The surface that the binder covered ran across the target's helices and out onto neighbouring loops and strands, mixing greasy patches with charged side chains. The target was the restriction endonuclease type IV Mrr domain-containing protein of Lactiplantibacillus xiangfangensis, possibly a single domain of it.

Its sequence was: MQKFLHLDEISAGDFPKAIAKLYDWLGYTTTIRDGFNDNYIDIIATKGQKNLAIQTKAYSLNFDKAHAVDKSVVNGLHSNLKDGQQGIIVTTGVFTSPAMEDAKRQSIKLYDRTAIYQLVVAANPNLAAEVLYRKSLDELNLSRCPKCHAGYLAKLYSSKKDKYYYQCLNCHEISYENQLD

The starting design, a 72-residue minibinder with three helices, was: QNFFSSSGAKELIVILLNVLDIIVAIKRRKKKGKPPNSAIEAQIKKLYEPMKELGMDKKNIKFFLEIIISFF

Co-folded model of the target and the binder:
């Protein structure tokens, strides 16, 4: 749990462990490879006939200079895939255009922060809600849902009604500003 | 009109988690007297397509972007 609270502070050694845990929750058997080797694969994940070779790159948004996964990481992973393995690169940073082009050519999947959080939601929805709760209140100034008491209200705009409304992230109940007293 | 299915609620959680990461990074850099870096800018730009896929119109997307910018 705490590792997903602090993606910008997670170490290069801990990031593969966090990603492997997501795949464990999804029913995969995972093996974490040596984090110092140059074989370009951190995790092997298997489930039935699915065989995933996963490289991870943890980059912080806190650094002055943006870090990106370049094509050398994509090509290194590709060169080390065994027959029948699906290559995946997971990063908290970004991918360069050459990396994206080479990954498409080589059928390697690229997972960014959106994909990481999609995996968290899929693997452990209660953890996703807990991480949102712990990170959120002061940063987004979200209000607790008055109906379910378990979720938070997102403020949205209805183009059809030309006004703002609220929707609970947990129970999906819609409300308007005058209904929140 | 069903604005949210259960999958729509999951996608909104994903968007909000990404927004929180961006806000925290902006705040930390502001505390050091530094503007958002290119990585933060790239993450902000990446919010657009998931918001559109959720069915947000331009005004809703603007609302969330204005929240992020308010931390600059």
């Amino acid at each position: 749990m705490q590792k997903f609270l602090h993606l910008d502070e997670i170490s290069a050694g801990d990031f593969p462990k966090a990603i492997a845990k997501l795949y464990d929750w999804l029913g995969y058997t995972t093996t974490i490879r040596d984090g110092f080797n140059d074989n370009y694969i951190d995790i092997i994940a298997t489930k039935g006939q699915k065989n995933l070779a996963i490289q991870t790159k943890a980059y912080s948004l806190n650094f002055d200079k943006a870090h990106a996964v370049d094509k050398s990481v994509v090509n290194g992973l590709h060169s080390n895939l065994k027959d029948g393995q699906q290559g995946i690169i997971v990063t908290t940073g970004v991918f360069t255009s050459p990396a994206m082009e080479d990954a498409k050519r080589q059928s390697i999947k690229l997972y960014d922060r959106t994909a990481i959080y999609q995996l968290v939601v899929a693997a452990n929805p209660n953890l996703a809600a807990e991480v949102l709760y712990r990170k959120s209140l002061d940063e987004l100034n979200l209000s607790r849902c008055p109906k379910c008491h378990a979720g938070y209200l997102a403020k949205l705009y209805s183009s059809k009604k030309d006004k703002y409304y609220y929707q609970c992230l947990n129970c999906h109940e819609i409300s308007y500003e005058n209904q929140l007293d | 009109q069903n604005f949210f299915s259960s999958s729509g609620a999951k996608e909104l959680i994903v968007i909000l988690l990404n927004v929180l990461d961006i806000i925290v990074a902006i705040k930390r850099r502001k505390k050091k007297g530094k503007p958002p870096n290119s990585a933060i800018e790239a993450q902000i730009k990446k919010l657009y397509e998931p918001m559109k896929e959720l069915g947000m119109d331009k005004k809703n997307i603007k609302f969330f972007l204005e929240i992020i910018i308010s931390f600059f």

All structures and outcomes here came from computation, and none from experiment. A script chose the mutations, and each variant was built on and compared with the incumbent, the best design so far.

The first variant, with valine in place of the binder's Asn37 and leucine in place of Met56, scored below the starting design. From its loop, Asn37 had hydrogen-bonded to the target's backbone at Leu61 and Phe63, which a valine side chain cannot do. Position 56 made no lasting contact either way.

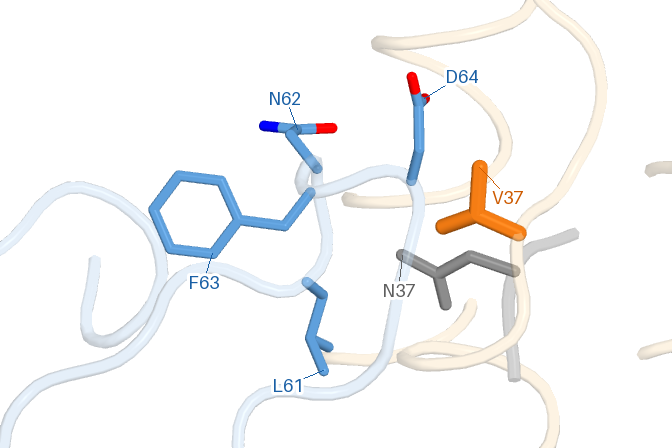
Valine in place of Asn37 near target Leu61, Phe63 and Asp64, with the old side chain gray, the new one orange and target residues blue. In every panel, a dashed line is a polar contact in that particular model; only those that persist from model to model count as bonds in the text.

Isoleucine in place of Val19, with histidine in place of Asn60, also scored below the incumbent. Position 19 stayed off the interface. In the third helix, Asn60 had rested on target Leu156 and bonded to the backbone of Tyr157, while histidine found no steady partner.

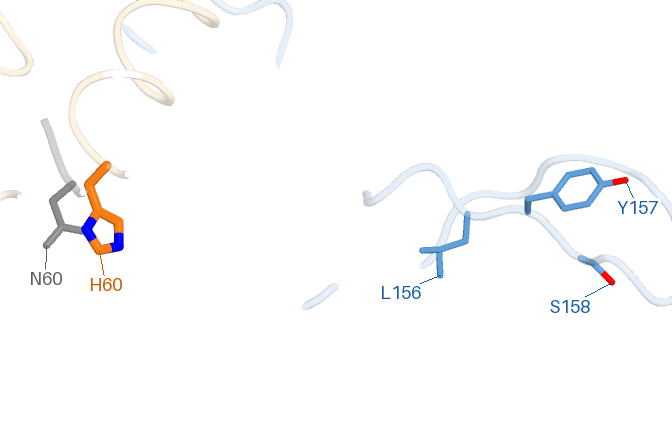
Histidine in place of Asn60, beside target Leu156 and Tyr157.

Next came glutamine in place of Arg29 and leucine in place of Ala39, which scored below the incumbent. Arginine's salt bridge to target Asp64 and bond to the Phe63 backbone gave way to simple contact with Asn62. Leucine lay on target Val94 instead of Ala66. The lost charge pair may have mattered.

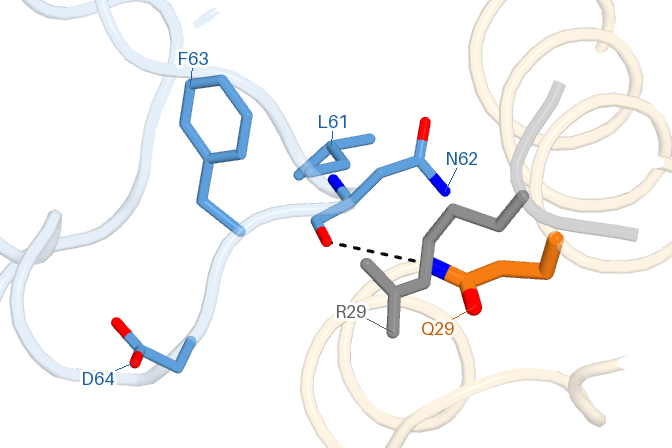
Glutamine in place of Arg29, near target Asn62, Phe63 and Asp64.

Isoleucine in place of both Leu20 and Asn37 gave a score below the incumbent's. In the first helix, Ile20 kept leucine's neighbours, target Lys135, Ser136, Glu139 and Leu140. Ile37 only grazed the target's loop, and the missing backbone hydrogen bonds were again a plausible cost.

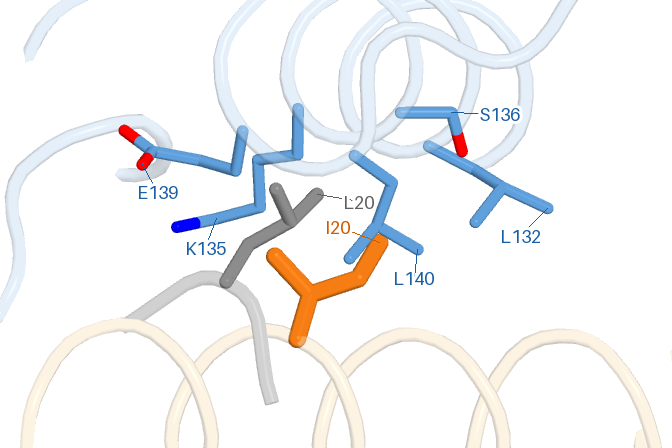
Isoleucine in place of Leu20, among target Lys135, Ser136, Glu139 and Leu140.

With glutamine in place of Asp21 and lysine in place of Asn60, the design scored far below the incumbent and could not be placed reliably. Asp21, in the first helix, had formed salt bridges with target Arg113 and Lys135 and a hydrogen bond with Tyr117. Neutral glutamine cannot pair charges, though either mutation could have been responsible.

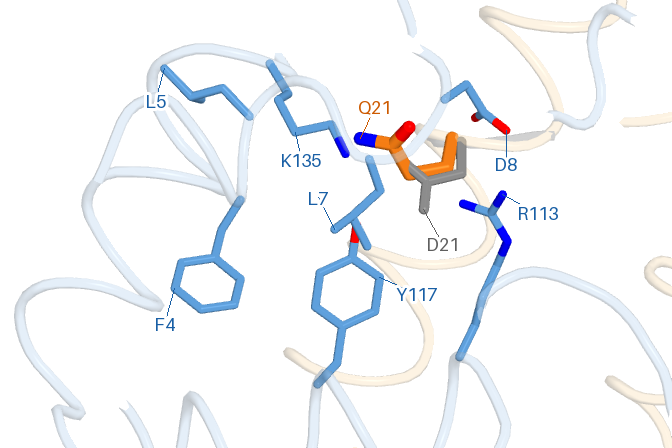
Glutamine in place of Asp21, overlaid on the earlier pose near target Arg113, Tyr117 and Lys135.

Methionine in place of both Gln1 and Ile40 scored below the incumbent. The first position had no stable contact before or after. Ile40 had brushed target Leu61, whereas Met40 leaned on Phe63, and the binder's Arg29 lost its bond to that residue's backbone, perhaps through crowding.

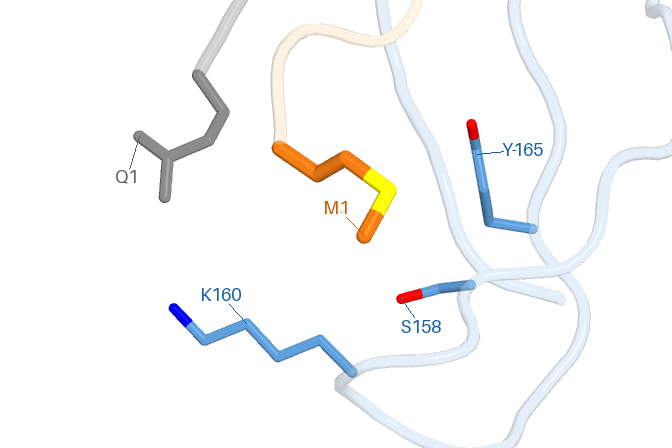
Methionine in place of Gln1 near target Ser158, Lys160 and Tyr165, with the old binder overlaid on the new pose.

Serine in place of Asn2, together with phenylalanine in place of Pro50, scored far above the starting design and became the incumbent, so both were carried forward. Position 2 remained unengaged. In the second helix, proline had hardly reached target Thr114, but the phenyl ring settled against Thr114 and Gln118. Fuller packing and the removal of a helix-straining proline were plausible reasons, although neither mutation was tested alone.

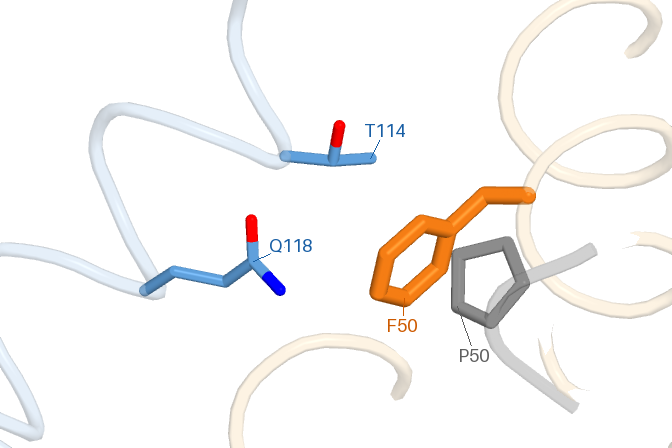
Phenylalanine in place of Pro50, beside target Thr114 and Gln118.

Aspartate in place of Leu20 and tyrosine in place of Phe50 scored far below this new incumbent, leaving the pose uncertain. Aspartate would bring a negative charge to where leucine had met target Leu140 and the acidic Glu139. The effect of tyrosine's added hydroxyl could not be separated.

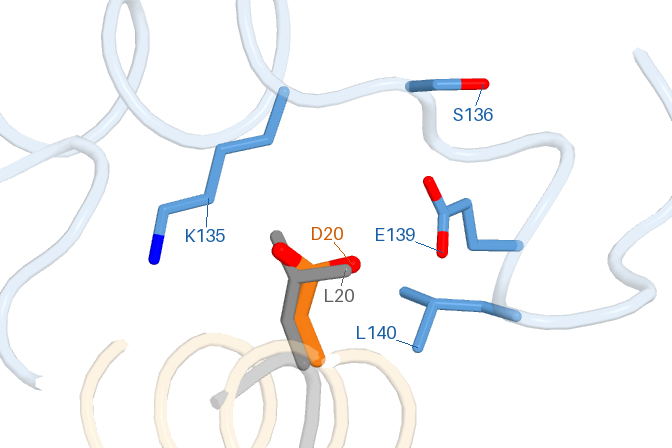
Aspartate in place of Leu20, overlaid on the earlier pose near target Lys135, Glu139 and Leu140.

The variant with serine in place of Asn37 and tyrosine in place of Asn60 fell far below the incumbent. Serine preserved the bonds to the target's backbone at Leu61 and Phe63. Tyrosine gave up asparagine's hold on target Leu156 and Tyr157 and gained nothing, making it the likelier cause.

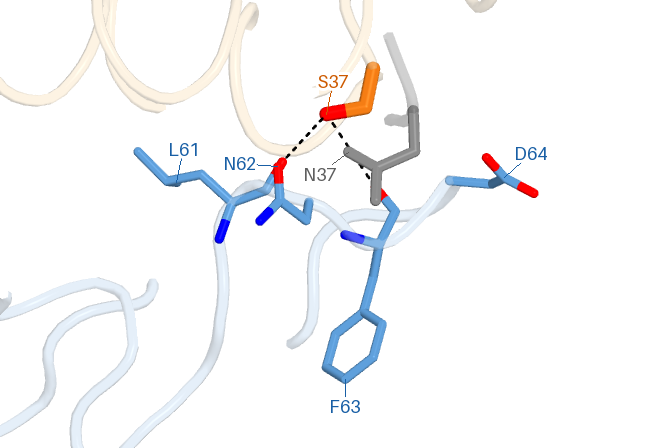
Serine in place of Asn37, near target Leu61, Phe63 and Asp64.

Asparagine back in place of Ser2, again with tyrosine in place of Asn60, likewise scored far below the incumbent. The binder shifted, and neither new side chain held the target. Once more, the contacts with target Leu156 and Tyr157 had gone with nothing replacing them at position 60.

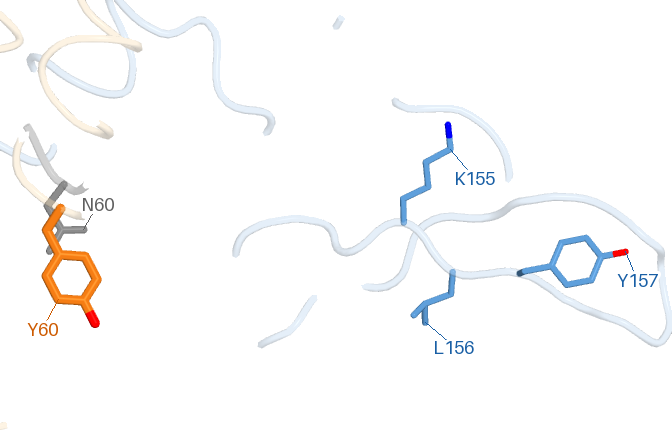
Tyrosine in place of Asn60, near target Lys155, Leu156 and Tyr157.

Arginine in place of Leu20 and proline in place of Lys27 scored far below the incumbent, with no trustworthy pose. Arginine would put a positive charge beside target Lys135. Proline removed the lysine that had paired with target Glu139 and may have distorted the first helix.

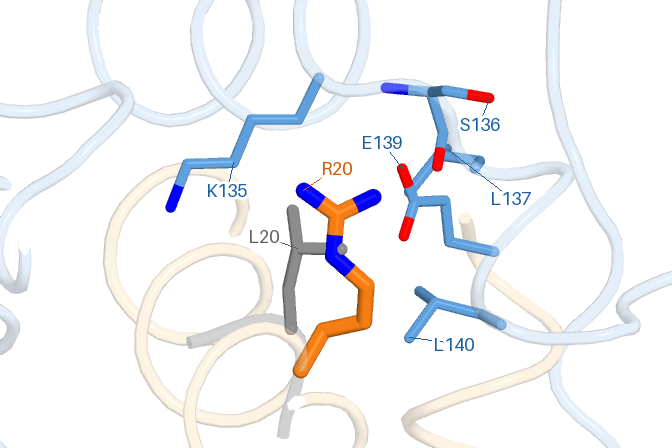
Arginine in place of Leu20, overlaid on the earlier pose near target Lys135, Glu139 and Leu140.

Leucine in place of Asp21, paired with asparagine in place of Phe64, landed far below the incumbent, and its placement was unresolved. The chemistry was reversed at both sites: a greasy group replaced the partner of target Arg113 and Lys135, and a polar one replaced the third-helix ring that had covered target Leu156.

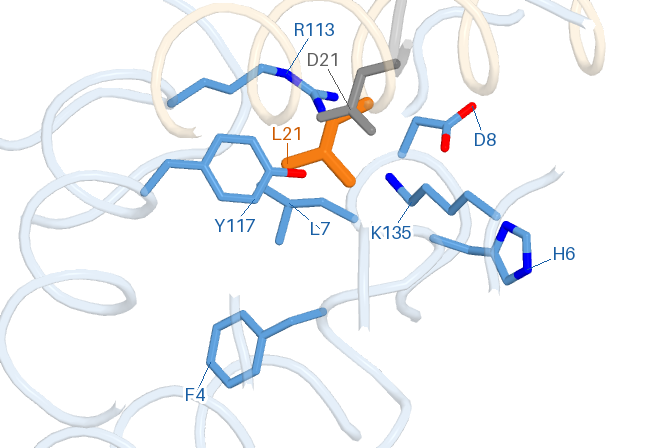
Leucine in place of Asp21, overlaid on the earlier pose near target Arg113, Tyr117 and Lys135.

Isoleucine in place of Leu16 and glutamine in place of Asp21 scored far below the incumbent. Ile16 kept target Leu169 and added Leu132. Gln21 hydrogen-bonded to target Tyr117 and Asp8, relieving the closeness of like charges with Asp8, but lost the salt bridges to Arg113 and Lys135. Hydrogen bonds apparently could not substitute for the charge.

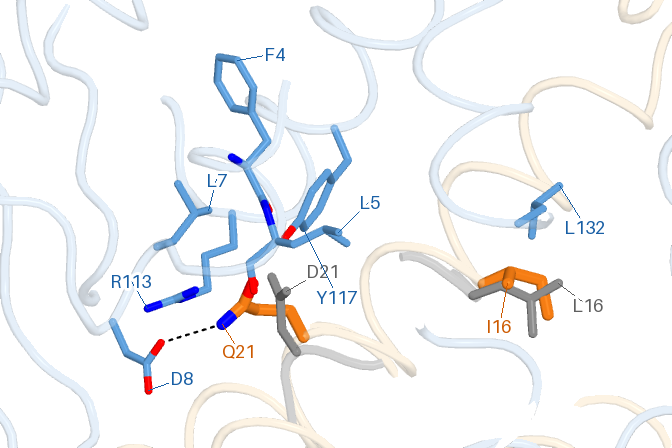
Glutamine in place of Asp21 and isoleucine in place of Leu16, with target Asp8, Arg113, Tyr117 and Leu132.

Arginine in place of Asp21, with asparagine in place of Ser70, also came in far below the incumbent, without a dependable pose. Ser70 had been clear of the interface, so suspicion fell on the positive charge introduced near target Arg113 and Lys135.

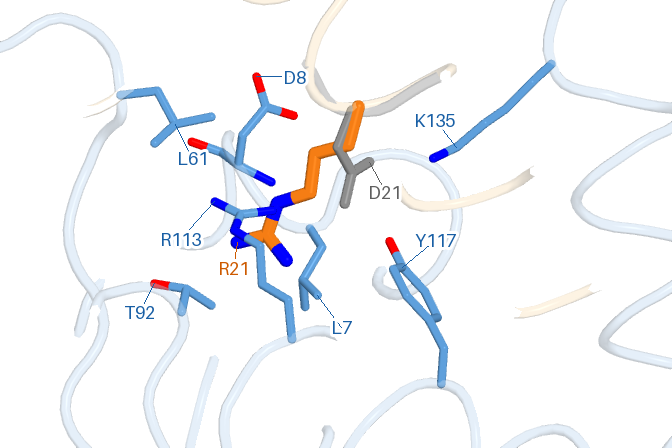
Arginine in place of Asp21, overlaid on the earlier pose near target Asp8, Arg113 and Lys135.

Tyrosine in place of both Asn60 and Phe64 scored above the incumbent and succeeded it, carrying both mutations forward. The binder shifted, and both positions left target Leu156. Tyr60 now lay against target His172, while the hydroxyl of Tyr64 bonded to His172 and the Leu169 backbone. Since Tyr60 had found no partner in earlier variants, it seemed to depend on the arrangement adopted with Tyr64.

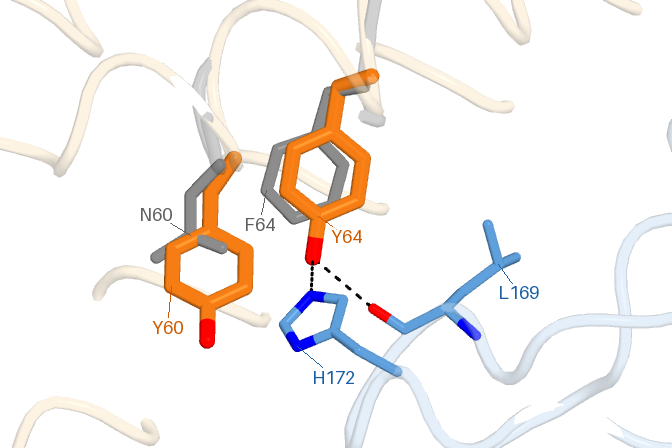
Tyrosine in place of Asn60 and Phe64 near target Leu169 and His172, with the old binder overlaid on the new pose.

Histidine in place of Leu12 and leucine in place of Ala39 scored below the double-tyrosine incumbent. In the first helix, position 12 moved from target Asn170 to Leu169. In the second, leucine added target Leu61, Gly93 and Val94 to Ala66. But the binder moved and its Tyr60 lost His172, so the extra bulk may have disturbed the wider fit.

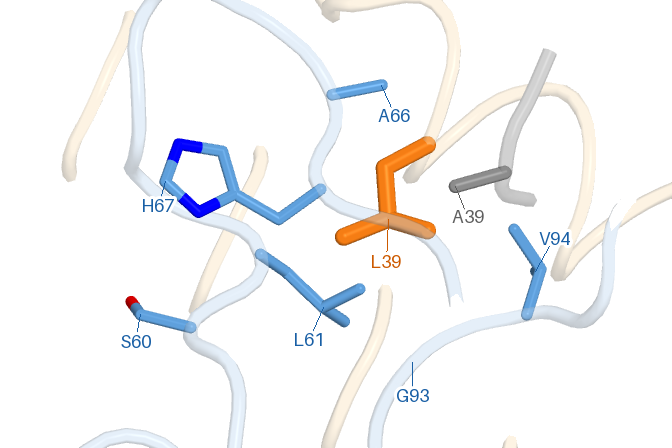
Leucine in place of Ala39, among target Leu61, Ala66, Gly93 and Val94.

Phenylalanine in place of Leu17, with tyrosine in place of Phe71, finished below the incumbent. Like leucine, the ring in the first helix touched target Tyr117, Val131 and Leu132, but it exchanged Lys135 for Ala128. Tyr71, previously unengaged as phenylalanine, merely skimmed target Leu142.

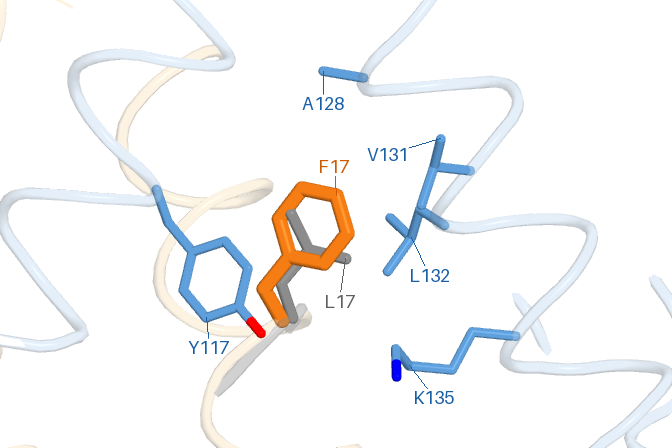
Phenylalanine in place of Leu17, among target Tyr117, Ala128, Val131 and Leu132.

Tyrosine in place of Phe3, again with phenylalanine in place of Leu17, scored below the incumbent too. Tyr3 newly reached target His172, and Phe17 kept all of leucine's neighbours while adding Ala128. The contacts did not explain the drop, though the shared mutation suggested that leucine fitted this hollow better.

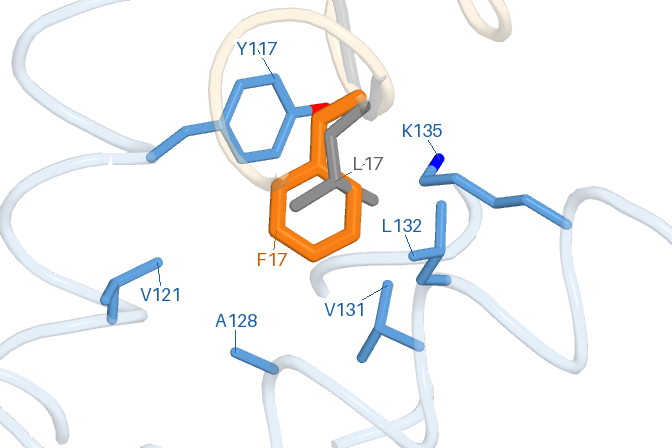
Phenylalanine in place of Leu17, with target Tyr117, Val121, Ala128, Val131, Leu132 and Lys135.

The best design overall therefore carried Ser2, Phe50, Tyr60 and Tyr64. It scored far above the start, and its interface was predicted with confidence, although real binding remained unknown.

Its sequence was: QSFFSSSGAKELIVILLNVLDIIVAIKRRKKKGKPPNSAIEAQIKKLYEFMKELGMDKKYIKFYLEIIISFF

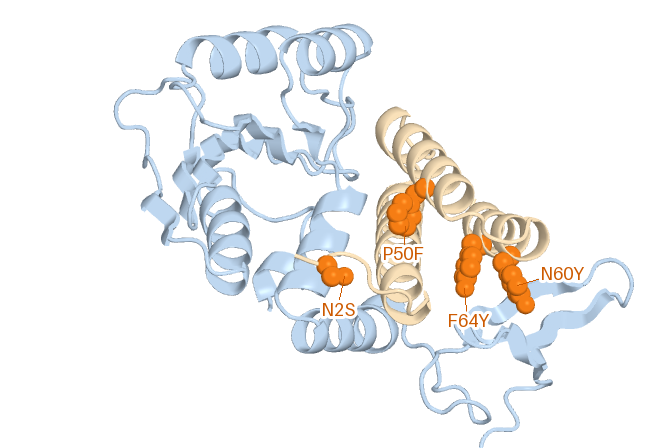
The final complex, with the target pale blue, the binder pale orange and side chains differing from the start as orange spheres.

What the predictions favored against this target was a greasy first helix with a well-placed negative charge. The binder's Leu17 sat against target Tyr117, Val131 and Leu132, its Leu20 against Leu140, and its Asp21 paired with Arg113 and Lys135. Toward the edges, they favored the binder's Arg29 facing target Asp64, a hydrogen-bonding side chain at 37 facing the loop backbone, and small alanine at 39. They also favored phenylalanine at 50 over target Thr114 and Gln118, and tyrosines together at 60 and 64 beside target His172.

Because mutations came in pairs, the warnings were inferences. The predictions argued against losing the acid at binder position 21, putting a charge at 20, using greasy residues at 37, adding bulk at 17 or 39, placing proline in the first helix, and replacing Asn60 without the accompanying tyrosine at 64.